The starting design is a 124-residue nanobody set against an HTH hxlR-type domain-containing protein, where it spans helices, strands and a loop. Everything said here about structures and binding outcomes comes from computational prediction rather than measurement.

Target sequence: MKHYTCGLDAAIDVIDGKWKVLILWALGEAPRRFGETRRLLPGVSEKVLAQQLRELEADGIVHREVYDVVPPKVEYSLTGRGHELNAALAPLGAWGKERIATLEAENAEKTKNAENPQSEATEAQEAPAPAA

Starting nanobody: EVQVVESGGGLVQPGGSLRLSCAASGFTSSGWAILYAWYRQAPGNQHERVAIIDVINVTDYRDSVKGRFTISRDNAKNTGYLQMNSLKSEDTAVYYCATADVDGDDSGEDNSYWGQGTQVTVSS

Folding the sequences together gives this model.
């Protein structure tokens, strides 16, 4: 049994690595077969995807369904716990989106200041100055 | 087109062993067998799934064969295997292998991915 310092330590251990959060995303809307999942995750190798799915299935996050049809069909989906983990990650995703927007705004502001530095100084002068 | 050839069947006494092979071929340049499943059919019965091994190497077995049969695969050869130990007369059947292409269309119900099967006969 692995030792954890806190709850976040245990949660991060489940999603550790490049692809597991993206797999949760790929499986969040519908059950998918292996090839479908791979096509949603450009750049993942088949060996890596298979290993990541095996780990998520072993952790109880991904459900593997074997359909009794011919030819046989296997689909992967999120378990109830997997959907709960996705929901728990949503605020972190929102935080990350706000961070991206802030970084984009800071870059755009730096570009504007490099082209027209007077406009920032003029706007700052509109506030009342204290008596010297 | 994907094709499958089953082999390794034969006549054995109860308690004996056989190893079945499933050679898959005819995949596209990016295709490969994502799973292997073994089915069997005795006269007068419908096909029943005996074992399956999927792309993540998780296996499932019919209850009546658990502990006696072992399914495995060799991805480099596109070949699946069924090791059958402690055979019983009730295991007598034609054994069929099925597979699927990672890139194939999975919506069809017609299966051309198994061959003529291999006969296993357990008789004293």

Numbering is sequential along each chain, and residues belong to the binder unless marked as the target's. In CDR2, Asp54 and Asp60 form salt bridges with target Arg64, while Ile56 nestles among target Ala50, Leu53, Arg54, Glu57, Arg64 and Tyr76. Trp32 of CDR1 meets target Glu46, Asp103 of CDR3 pairs with target Arg38, and framework Tyr39 and Trp114 rest on the target loop around Val70.

## Positions 58 and 111

Q: Relative to the starting design, is p.Val58Asp/p.Asn111Leu predicted to bind more tightly or more loosely?

A: More loosely. Val58 originally lies against target Arg64 and hydrogen-bonds to it through the backbone, while Asn111 in CDR3 has no steady partner. The candidate cannot be placed reliably, so the cause stays open.

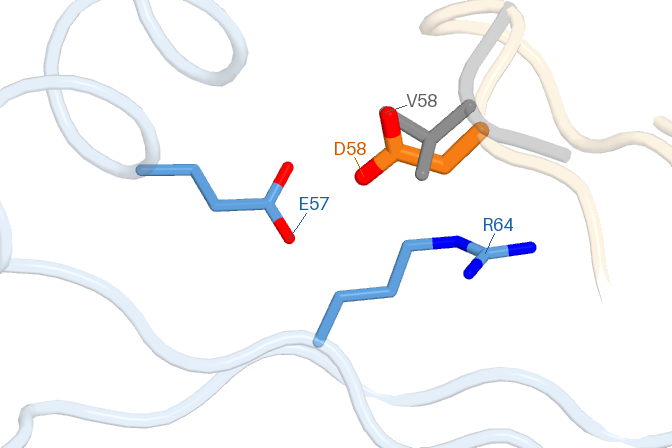
Close-up of p.Val58Asp with target Glu57 and Arg64, showing the old side chain in gray, the new in orange and target residues in blue. The close-ups each come from a single predicted structure, whose polar contacts are dashed; the description keeps to bonds found in a majority of the models.

## Positions 54 and 55

Q: Is p.Asp54Glu/p.Val55Ile modelled as a stronger or weaker binder than the starting design?

A: Weaker. Asp54 pairs with target Arg64 and Val55 touches target Phe34, but their replacements yield no dependable structure. Both substitutions keep the chemistry and add a carbon, so a size constraint is plausible.

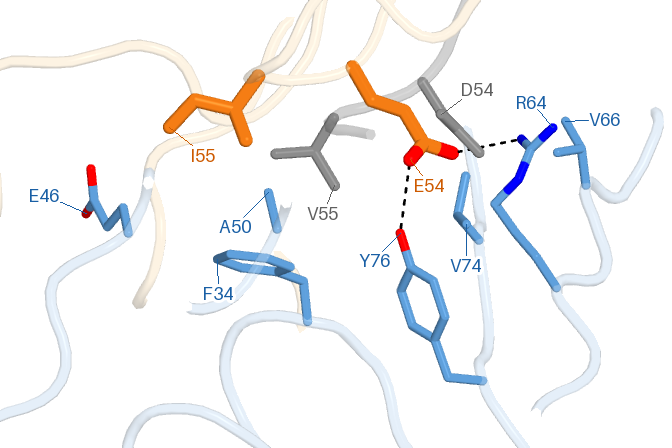
The p.Asp54Glu/p.Val55Ile substitutions near target Phe34, Arg64 and Tyr76.

## Positions 102 and 106

Q: Good or bad for predicted binding: p.Val102Ile/p.Asp106Glu?

A: Neither, so the starting design stays. In CDR3, Ile102 keeps valine's contact with target Phe34 and also reaches target Glu46. Glu106 gives up aspartate's contact with target Arg33 and only grazes target Arg39. These changes may cancel, or each may matter little.

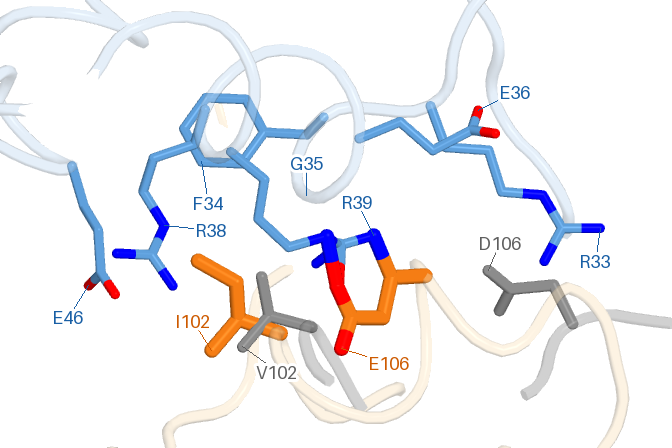
The p.Val102Ile/p.Asp106Glu substitutions with target Arg33, Phe34, Arg39 and Glu46.

## Positions 54 and 106

Q: Is p.Asp54Asn/p.Asp106Trp expected to bind more strongly than the starting design?

A: No, far more weakly. Neutral asparagine cannot reproduce Asp54's salt bridge to target Arg64, and tryptophan adds bulk where Asp106 met target Arg33. Either could contribute, and no trustworthy pose emerges to help decide.

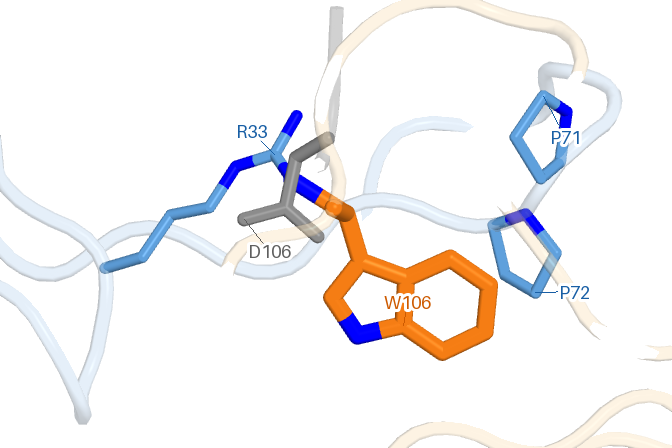
The p.Asp106Trp substitution with target Arg33, Pro71 and Pro72.

## Positions 102 and 106 again

Q: In the model, is complex formation favoured or disfavoured by p.Val102Tyr/p.Asp106Tyr?

A: Neither, and nothing is carried forward. Tyr102 retains target Phe34 and adds target Glu46, Tyr106 loses touch with target Arg33, and Asp103 gains a salt bridge to target Arg39. Both substituted positions appear tolerant of a large ring.

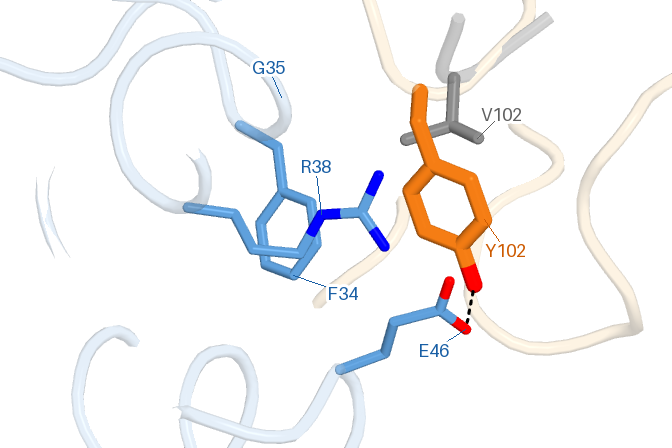
The p.Val102Tyr substitution beside target Phe34 and Glu46.

## Positions 52 and 110

Q: Would p.Ile52Leu/p.Asp110Glu be predicted to bind less well than the starting design?

A: No, better, and it becomes the best design so far. Where Ile52 pressed on target Val66, leucine brushes target Arg64, Val66, Pro72 and Val74. Neither acid at 110 makes a steady contact. Elsewhere, Ser30 gains hydrogen bonds to target Glu46 and Trp32 reaches target Lys47, so the benefit may be indirect.

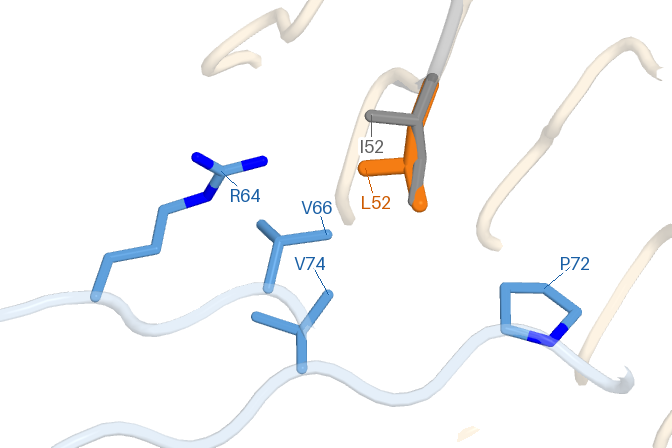
The p.Ile52Leu substitution among target Arg64, Val66, Pro72 and Val74.

## Positions 56 and 112

Q: Relative to the best design so far, is p.Ile56Val/p.Ser112Glu computed to be a tighter or looser binder?

A: Far looser. Valine shortens the side chain that Ile56 fits between target helix and strands, while glutamate puts a charge where Ser112 touches target Pro71. Lost packing is a reasonable guess, but the new arrangement is uncertain.

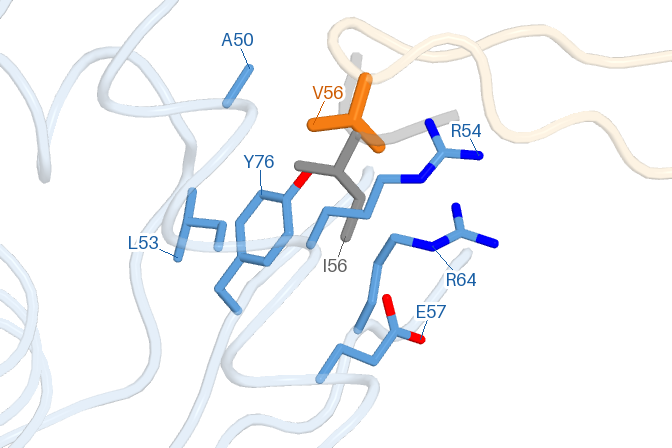
The p.Ile56Val substitution with target Ala50, Leu53, Arg54 and Tyr76.

## Positions 33 and 60

Q: Is p.Ala33Pro/p.Asp60Gly a stronger or weaker predicted binder than the best design so far?

A: Weaker. Glycine removes Asp60's salt bridge to target Arg64, and proline loses Ala33's contact with target Glu46. Ser30 also releases target Glu46 and Trp32 leaves target Lys47, suggesting a disturbed CDR1, although Val102 gains target Gly35.

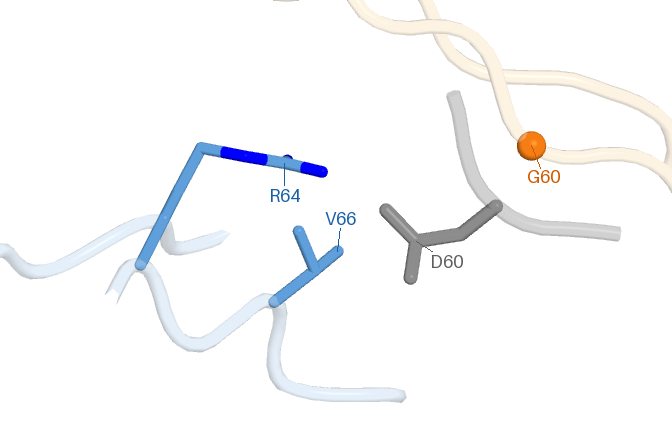
The p.Asp60Gly substitution near target Arg64 and Val66.

## Positions 56 and 112 again

Q: Good or bad for modelled binding: p.Ile56Phe/p.Ser112Asp?

A: Very bad, with no convincing placement. Phenylalanine may crowd the niche that valine perhaps underfilled. Yet both candidates also put an acid at 112, beside target Pro71, which could equally explain their losses.

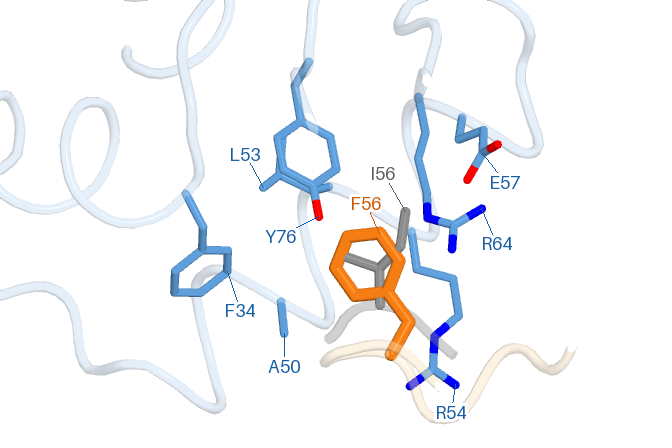
The p.Ile56Phe substitution with target Phe34, Leu53, Arg54 and Tyr76.

## Positions 100 and 103

Q: Is p.Ala100Val/p.Asp103Glu predicted to bind more strongly than the best design so far?

A: Yes, more strongly, and both substitutions are kept. Val100 reaches target Pro72, which alanine did not steadily touch, and Tyr39 regains that proline. Glu103 preserves the salt bridge to target Arg38, leaves target Phe34 and adds a backbone hydrogen bond to target Arg39, while remaining near the like-charged target Glu46. Either the nonpolar packing or the added bond could help.

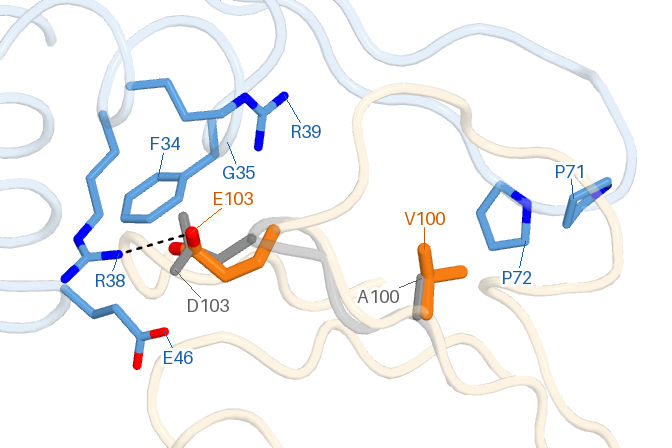
The p.Ala100Val/p.Asp103Glu substitutions with target Arg38, Arg39, Glu46 and Pro72.

## Positions 98 and 102

Q: Is computed complex formation favoured or disfavoured by p.Ala98Met/p.Val102Phe?

A: Neither, so the pair is set aside. Met98 covers target Pro71 and Pro72, where alanine only skimmed the latter, and Arg49 pairs with target Asp68. Phe102 touches target Gly35 but loses valine's backbone bond to it and its contact with target Phe34. Ser30, Trp32 and Tyr39 also shed contacts, so gains and losses may balance.

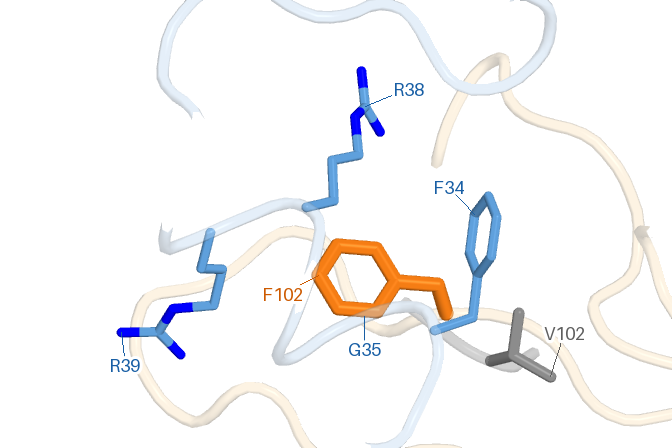
The p.Val102Phe substitution beside target Phe34 and Gly35.

## Positions 54 and 104

Q: Would p.Asp54Phe/p.Gly104Leu be expected to bind less well than the best design so far?

A: Yes, much less well. Phe54 rests on target Val74, giving up aspartate's salt bridge to target Arg64 and hydrogen bond to target Tyr76. Ser30 loses its bonds to target Glu46 too. Position 104 makes only glancing contacts before and after, so 54 is the likelier cause.

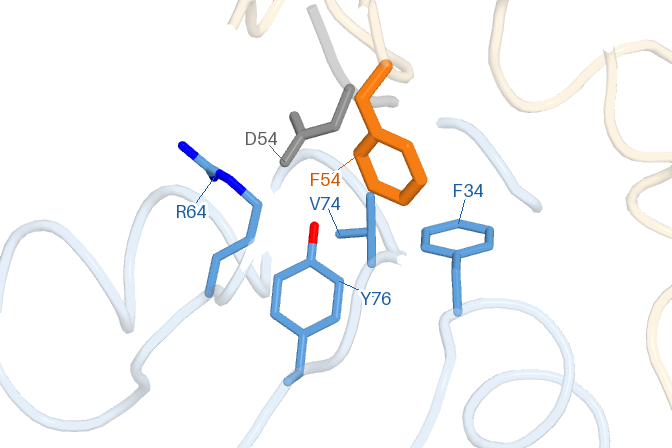
The p.Asp54Phe substitution with target Arg64, Val74 and Tyr76.

## Positions 102 and 103

Q: Relative to the best design so far, is p.Val102Ser/p.Glu103Trp modelled as a tighter or looser binder?

A: Neither; predicted affinity is about the same, and the pair is not kept. Ser102 preserves valine's contacts with target Phe34 and Gly35. Trp103 loses the salt bridge but spreads across target Phe34, Arg38, Val44, Ser45 and Glu46, so broad packing may stand in for charge pairing.

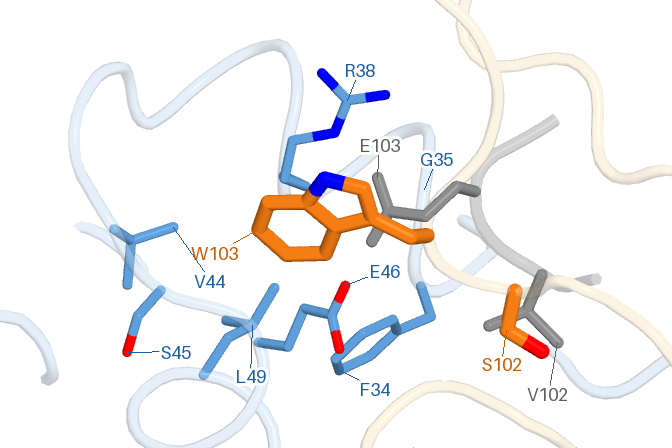
The p.Val102Ser/p.Glu103Trp substitutions with target Phe34, Arg38, Val44 and Glu46.

## Positions 54 and 100

Q: Is p.Asp54Gln/p.Val100Met computed to be a stronger or weaker binder than the best design so far?

A: Far weaker. Met100 still covers target Pro72. Gln54 keeps the hydrogen bond to target Tyr76 and touches target Val74, but loses target Arg64, while Ser30 releases target Glu46. This suggests that hydrogen bonding alone cannot replace the charge at 54.

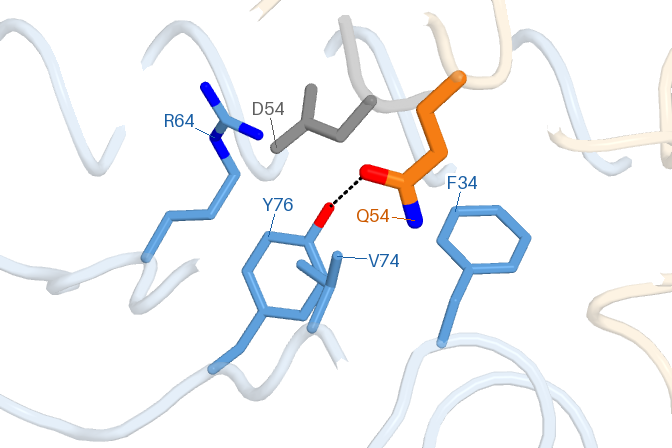
The p.Asp54Gln substitution near target Arg64, Val74 and Tyr76.

## Positions 54 and 60

Q: Good or bad for predicted binding: p.Asp54Gln/p.Asp60Trp?

A: Very bad. Both aspartates that paired with target Arg64 become neutral residues. That probably explains the loss, although the modelled complex is too uncertain to show new contacts.

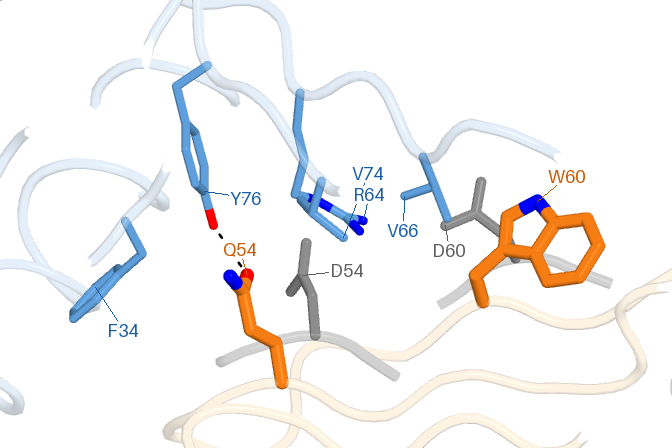
The p.Asp54Gln/p.Asp60Trp substitutions with target Arg64, Val66 and Tyr76.

## Positions 29 and 57

Q: Is p.Ser29Asn/p.Asn57Gly expected to be a stronger binder than the best design so far?

A: Yes, stronger, and both substitutions are kept. Position 29 only grazes target Glu46 before and after, and 57 has no steady partner either way. Trp32, Ile56 and Glu103 even lose some packing, so the contacts do not explain the gain.

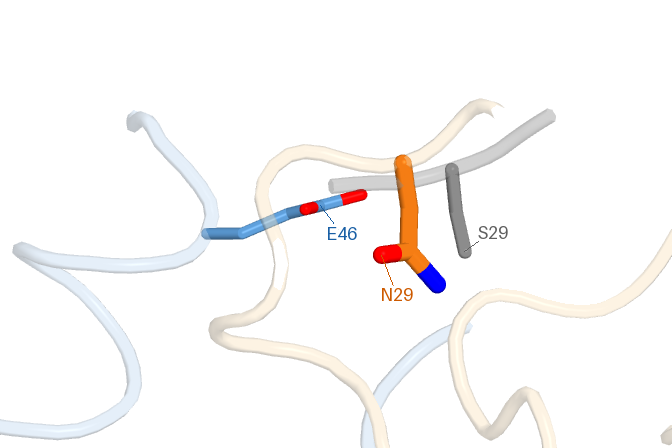
The p.Ser29Asn substitution beside target Glu46.

## The resulting design

The best design overall carries p.Ser29Asn/p.Ile52Leu/p.Asn57Gly/p.Ala100Val/p.Asp103Glu/p.Asp110Glu. It is predicted to bind far better than the start, with a confidently modelled interface.

Final sequence: EVQVVESGGGLVQPGGSLRLSCAASGFTNSGWAILYAWYRQAPGNQHERVALIDVIGVTDYRDSVKGRFTISRDNAKNTGYLQMNSLKSEDTAVYYCATVDVEGDDSGEENSYWGQGTQVTVSS

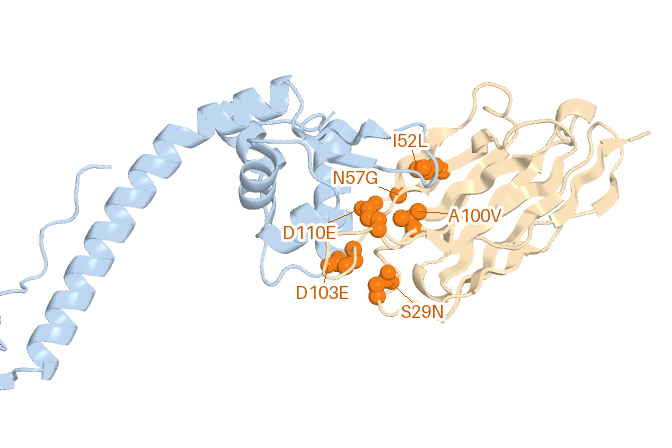
The whole final complex, with the target pale blue, the binder pale orange and side chains that differ from the start as orange spheres.

What does this target want from a binder? The predictions favour aspartates at 54 and 60 around target Arg64, with Val58 alongside and isoleucine at 56 between the target's helix and strands. They also favour nonpolar and aromatic cover for target Val70 and Pro72, supplied by Leu35, Tyr39, Leu52, Val100 and Trp114. Ser30, Trp32 and Ala33 hold target Glu46, while Glu103 pairs with target Arg38.

Positions 102 and 106 appear permissive, and 103 accepts tryptophan alongside Ser102. The predictions argue against replacing Asp54, especially with a neutral residue, and against resizing Ile56, placing acids at 58 or 112, or combining Pro33 with Gly60. Because every substitution comes with a partner, each single-position preference remains an inference.